Scientist: The target is a MADF domain-containing protein from Spiruromorpha. Its sequence, possibly a single domain, is MSSETMVWTDAMREILIKSVQRQECIWNFSNVDYRNATKKRQIFWEIAQEMSEMFGLALKGTHTSRQWQHLRDQYRRAKRRMELSTVQIKPWRFMHMLKFTDATDLAEANDPM

The starting binder, a 68-residue minibinder, is MEERRKKIREIYKFYIPNMAFLMELLEEYLEELKKAKSKEERKRLLEKIIYTLQDMISAHIEFLKKAQ

Predicted complex (target, then binder):
């Protein structure tokens, strides 16, 4: 049915980021549904359906949720690289789009589950 | 001619730092892969490596489009 490895373009990454940003429970740890795994899975499924229609693909909710996890990991590492650098360096190209996740990154660092 | 060369230099300044970050990221994932203890951890790291390589290709394509 669908491929285990999807080819992600920058256009797809940008749409995914914007779609997640509109769904506050995915990134705002203060949201009442932040720890609601069922609702998050439904949201990623809905994003996958929307993106599949937009790009002519057959994305599953696991494709969008895994790519989101990868983008979050890349963002954290990009931030760490900038924080540890002794010289000013250019930001990673998705850095500005992902700034809305900063509160969640701090919460995860302080609360290792 | 002069304006085109200036534009290419500005795009190049953006391309090189982003590619350097992606190379460092790839190296980090490869080191973690050497230390991975389970098939599930190795599978997730391989996915991250694949997507990082795709990101590097996307960055290169965007550079070529803007440098025309």
């Amino acid at each position: 049915m669908s491929s285990e490895t999807m080819v992600w373009t920058d256009a797809m990454r940008e749409i995914l980021i914007k779609s997640v940003q509109r769904q506050e429970c995915i990134w705002n740890f203060s949201n009442v549904d932040y720890r609601n795994a069922t609702k998050k899975r439904q949201i990623f499924w809905e994003i996958a359906q929307e993106m599949s229609e937009m790009f002519g693909l057959a994305l599953k909710g696991t494709h969008t949720s895994r790519q989101w996890q990868h983008l979050r990991d890349q963002y954290r590492r990009a931030k760490r690289r900038m924080e540890l650098s002794t010289v000013q360096i250019k930001p990673w190209r998705f850095m500005h789009m992902l700034k809305f996740t900063d509160a969640t990154d701090l919460a995860e660092a302080n609360d290792p589950m | 001619m002069e304006e085109r060369r200036k534009k290419i230099r500005e795009i190049y300044k953006f391309y090189i730092p982003n590619m350097a970050f992606l190379m460092e990221l790839l190296e980090e994932y490869l080191e973690e892969l050497k230390k991975a203890k389970s098939k599930e951890e190795r599978k997730r790291l391989l996915e991250k490596i694949i997507y990082t390589l795709q990101d590097m290709i996307s960055a290169h394509i965007e550079f070529l489009k803007k440098a025309q």

What is the site like?

Colleague: It is a largely basic helical surface, including the target's Arg66, His70, Arg77 and Arg81, flanked by loops bearing Trp8 and Lys90 to Arg93. Every structure and outcome here is computed, and none is measured.

Scientist: Is p.Tyr51Leu in the binder expected to enhance or reduce affinity?

Colleague: Expected to reduce it sharply. Tyr51, on the second helix, lies against the target's Trp8 and His70. With leucine no reliable pose emerges, suggesting these rings favor a flat aromatic partner.

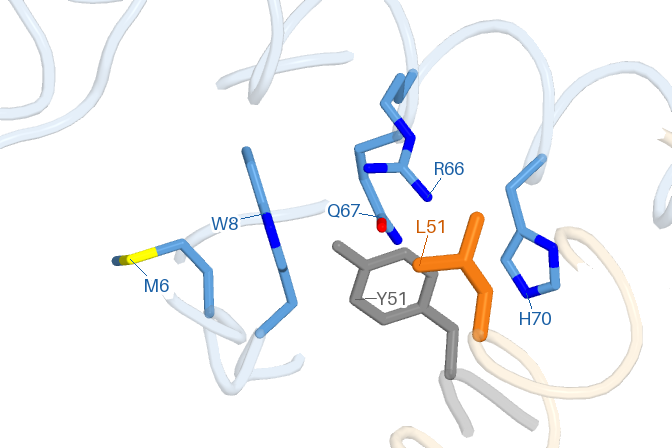
The change p.Tyr51Leu near the target's Trp8 and His70, with the old side chain gray, the new one orange and target residues blue. Here and below, any dashes link polar atoms that lie close in one sampled model; the description keeps to bonds found in a majority of the models.

Scientist: In what direction, if any, would p.Asn18Ser move binding?

Colleague: Far downward, the prediction says. Asn18, on the first helix, touches the target's Trp92 and hydrogen-bonds to the Arg93 backbone. Serine may be too short to reach, and the docking becomes uncertain.

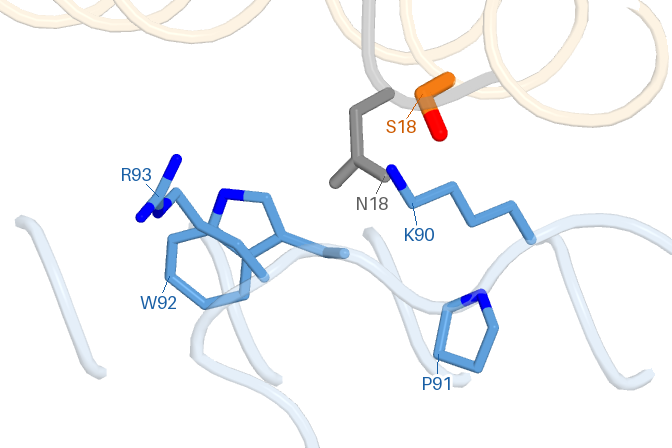
The change p.Asn18Ser beside the target's Trp92 and Arg93.

Scientist: Does p.Glu47Arg push affinity up or down?

Colleague: Steeply down, as modelled. Glu47 forms a salt bridge with the target's Arg66. Reversing the charge probably brings repulsion, and this candidate finds no dependable placement.

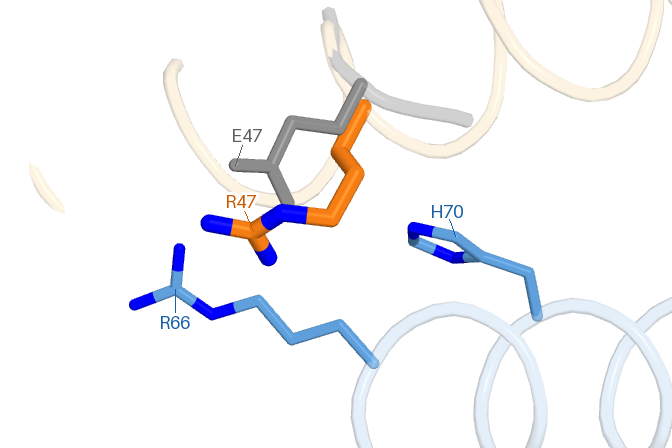
The change p.Glu47Arg, overlaid on the earlier pose, near the target's Arg66 and His70.

Scientist: Should I prioritize p.Glu32Phe?

Colleague: No, predicted binding falls heavily. Glu32 pairs with the target's Arg77, a salt bridge phenylalanine cannot make. No convincing complex forms, so contacts offer no further explanation.

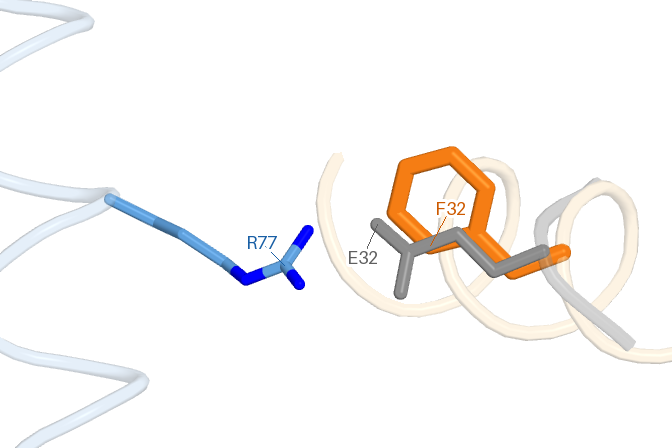
The change p.Glu32Phe, overlaid on the earlier pose, by the target's Arg77.

Scientist: Estimate whether p.Leu22Tyr improves, impairs or maintains binding.

Colleague: It likely improves it. Leu22 only grazes the target's Trp92 and Arg93, while tyrosine hydrogen-bonds to both and rests against Trp92, plausibly thanks to its reach and hydroxyl. The binder's Thr52 also gains a hydrogen bond to target Gln74, though Glu32 loses its salt bridge. This becomes the best design so far.

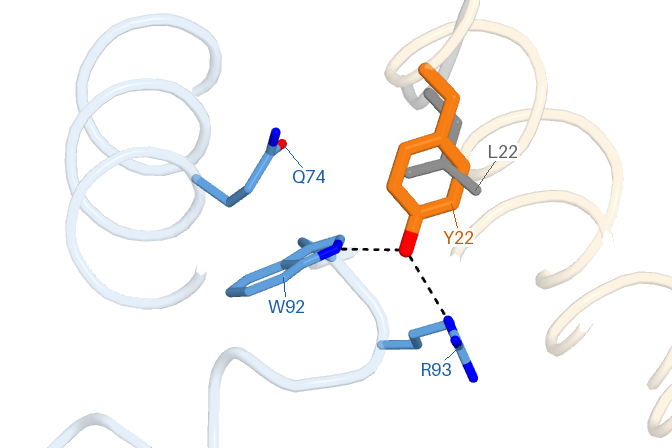
The change p.Leu22Tyr beside the target's Trp92 and Arg93.

Scientist: On that design, is p.Ser58Thr expected to enhance or reduce affinity?

Colleague: Expected to reduce it. Both side chains hydrogen-bond to the target's Arg13, but the binder's Ile50 loses target Thr5, and its Asp55 loses a backbone hydrogen bond with target Arg93. The extra methyl may nudge the second helix.

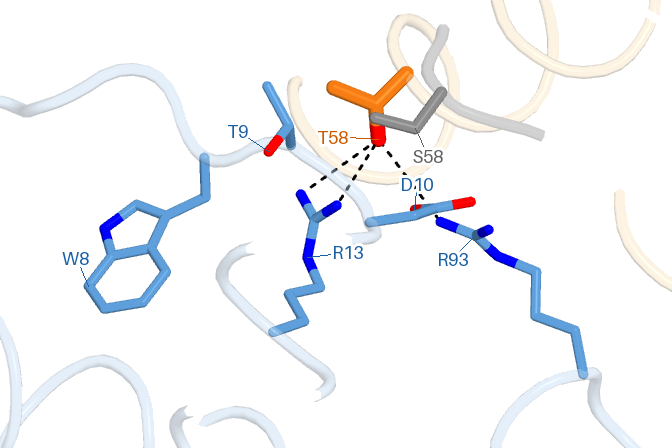
The change p.Ser58Thr near the target's Asp10 and Arg13.

Scientist: Which way, if any, would p.Tyr22Asn move binding?

Colleague: Strongly downward in the prediction. Asparagine gives up tyrosine's bonds to the target's Trp92 and Arg93 and merely brushes Gln74. The binder's Thr52, Asp55 and Ser58 lose hydrogen bonds too. Polarity without bulk seems insufficient.

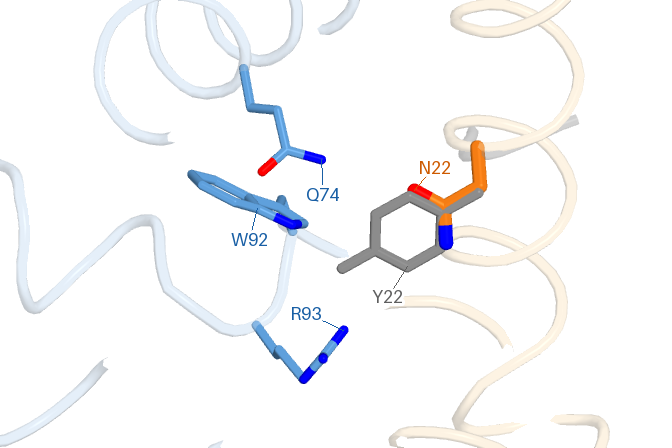
The change p.Tyr22Asn among the target's Gln74, Trp92 and Arg93.

Scientist: What is your opinion of p.Phe21Trp, up or down?

Colleague: Predicted affinity goes a long way down. Phe21 nestles among the target's Arg77, Ala78, Arg81 and Trp92. The larger ring probably overfills that space, and the binder's position becomes unclear.

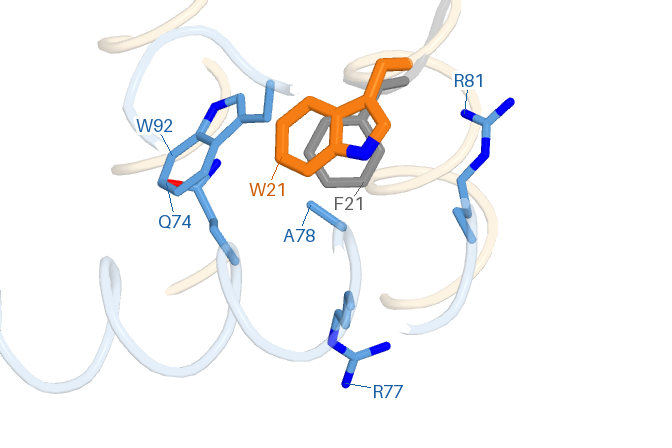
The change p.Phe21Trp among the target's Arg77, Ala78, Arg81 and Trp92.

Scientist: Does p.Ser58Glu deserve priority?

Colleague: No, computed binding drops greatly. Glutamate might seem a natural partner for the target's Arg13, yet it loses serine's hydrogen bond, makes no lasting contact, and the pose shifts. Together with the threonine result, this suggests little room here.

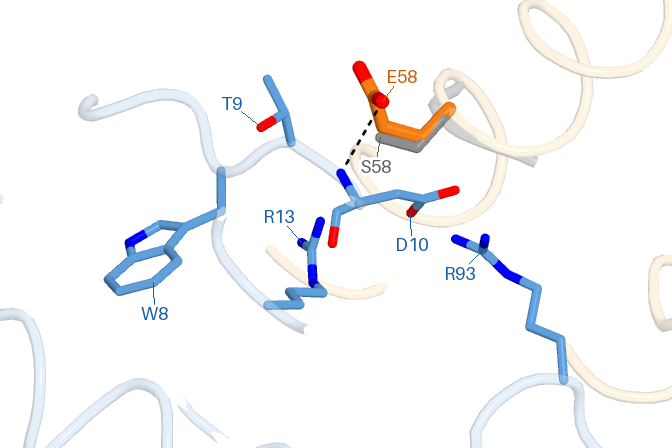
The change p.Ser58Glu near the target's Asp10 and Arg13.

Scientist: What is your estimate for p.Pro17Ser?

Colleague: It likely impairs binding severely. Pro17 leans on the target's Lys90, whereas the serine candidate docks differently, just skimming target Arg41. A polar group may suit the original spot poorly.

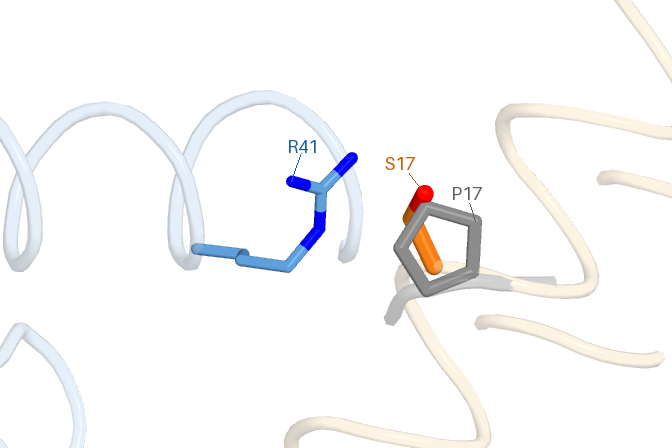
The change p.Pro17Ser near the target's Arg41, with the old binder overlaid on the new pose.

Scientist: Is p.Leu25Val expected to be enhancing or reducing?

Colleague: Expected to be enhancing. Valine keeps leucine's contact with the target's Arg77. The binder's Tyr29 and Glu32 re-engage that arginine, and its Lys48 no longer sits near that like charge. The smaller side chain may let Arg77 settle better, though those regained contacts also appear in weaker candidates. This is now the best design so far.

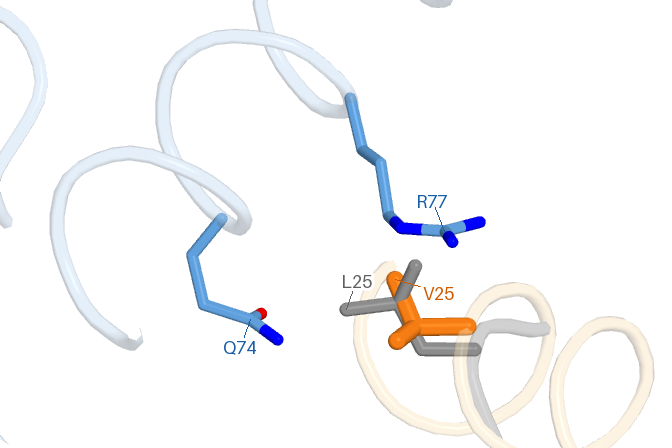
The change p.Leu25Val beside the target's Gln74 and Arg77.

Scientist: Where would p.Phe14Tyr move binding?

Colleague: In the prediction it stays about level. Phe14 hardly reaches the target's Pro91. Tyrosine meets target Lys90, but the binder's Tyr22 loses packing with target Arg93, perhaps an even trade. Phenylalanine stays.

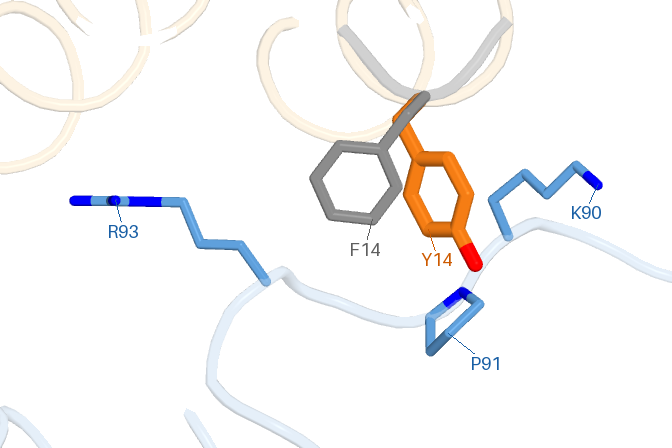
The change p.Phe14Tyr near the target's Lys90, Pro91 and Arg93.

Scientist: Would you say p.Tyr51Phe pushes affinity up or down?

Colleague: Neither, as modelled. Phenylalanine keeps the contact with the target's His70 and adds Arg66, while the binder's Ile50 loses target Thr5. Given the leucine result, the ring seems to matter more than the hydroxyl. Tyrosine is retained.

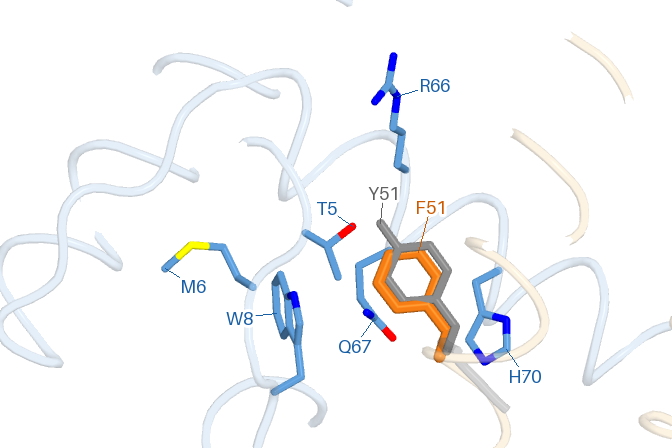
The change p.Tyr51Phe near the target's Arg66 and His70.

Scientist: Should I put p.Pro17Ala among those to make?

Colleague: Yes, predicted binding rises. Alanine still touches the target's Lys90, and the binder's Phe21 gains target Gln74. Alanine is nonpolar, unlike serine, and suits a helix better than proline, which may explain the gain. It joins the best design so far.

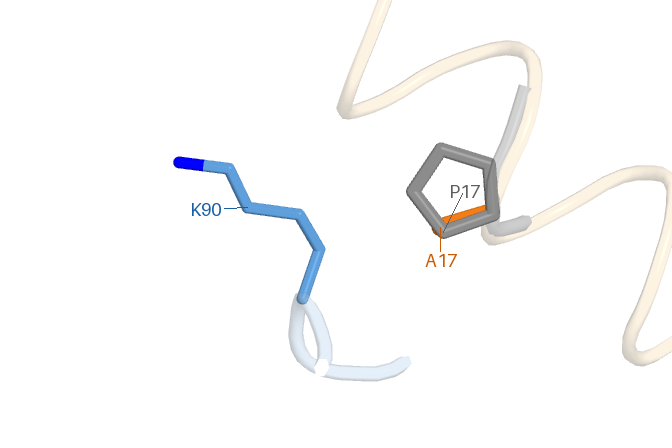
The change p.Pro17Ala beside the target's Lys90.

Scientist: With Ala17 in place, does p.Phe14Tyr improve, impair or maintain binding?

Colleague: It likely maintains it. Phe14 now rests against the target's Arg93, and tyrosine adds Lys90. The binder's Glu62 also pairs with target Arg93, but the extra contacts bring no clear benefit, so Phe14 remains.

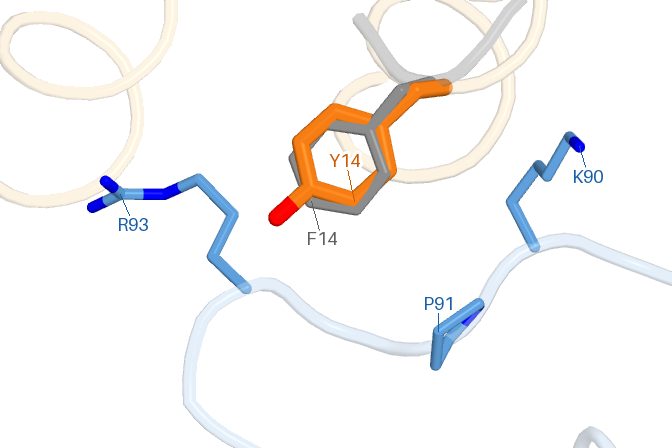
The change p.Phe14Tyr beside the target's Lys90 and Arg93.

Scientist: Is p.Arg42Lys expected to enhance or reduce affinity?

Colleague: Expected to do neither. The charge is conserved, and neither side chain keeps in touch with the target. The binder's Tyr29 gains a hydrogen bond to target Asp73, to no evident effect. Arg42 stays.

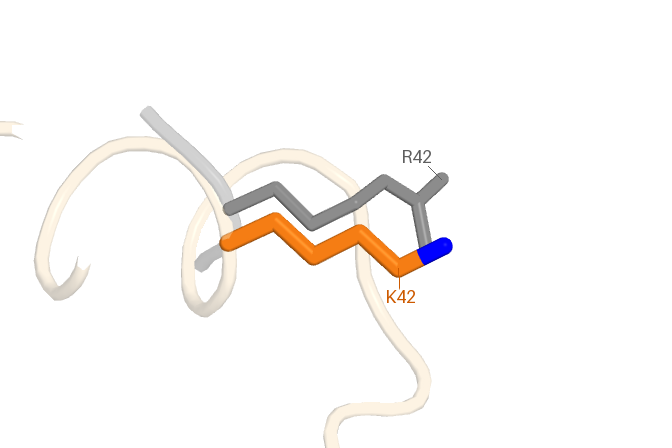
The change p.Arg42Lys, with no target residue close enough to draw.

Scientist: In what direction would p.Asp55Leu move binding?

Colleague: Downward, by prediction. Asp55 makes a salt bridge with the target's Arg13 and hydrogen bonds with His70 and, through backbone, Arg93. Leucine offers only packing against target Arg13, Gln74 and Phe94, and the binder's Asn18, Tyr22 and Ala59 lose contacts with Arg93. This polar patch appears to prefer an acid, so Asp55 is kept.

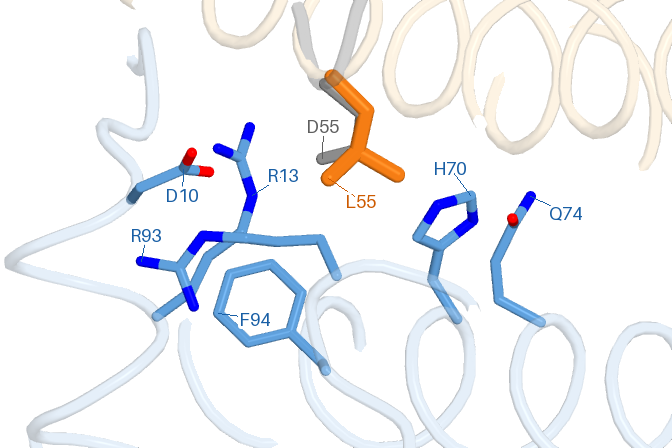
The change p.Asp55Leu among the target's Arg13, His70, Gln74, Arg93 and Phe94.

Scientist: Which design is best overall?

Colleague: The one combining p.Leu22Tyr, p.Leu25Val and p.Pro17Ala, predicted to bind far better than the start, with a confidently modelled interface. Its sequence is MEERRKKIREIYKFYIANMAFYMEVLEEYLEELKKAKSKEERKRLLEKIIYTLQDMISAHIEFLKKAQ

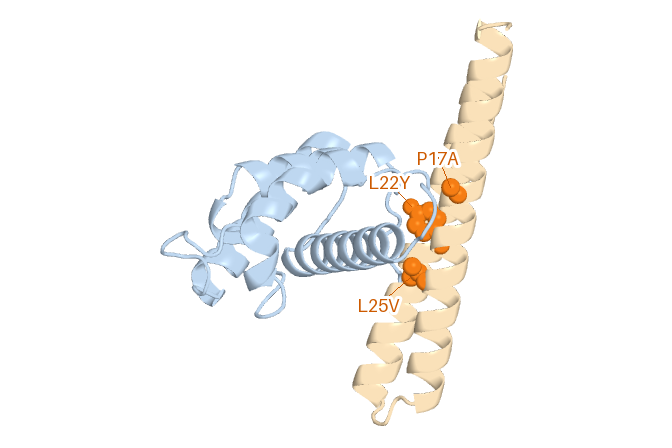
The final complex, with the target pale blue, the binder pale orange and the changed side chains as orange spheres.

Scientist: So what does this target want from a binder?

Colleague: On the binder's first helix, the predictions favor Asn18 and Tyr22 for hydrogen bonding to the target's Trp92 and Arg93, Phe21 for the space beside Trp92, and small nonpolar residues at 17 and 25. On the second, they favor an aromatic ring at 51 against target His70 and a compact serine at 58 for target Arg13.

They also favor acids facing the target's arginines: Glu32 for Arg77, Glu47 for Arg66 and Asp55 for Arg13. The binder's Glu24 and Glu28 make similar pairs, and Gln54 bonds to the target's backbone, though no candidate tests those positions.

Conservative swaps at binder positions 14 and 42 look neutral. The predictions argue against reversing the charge at 47, making 32 or 55 hydrophobic, enlarging 21 or 58, shortening 18 or 22, removing the ring at 51, or placing serine at 17.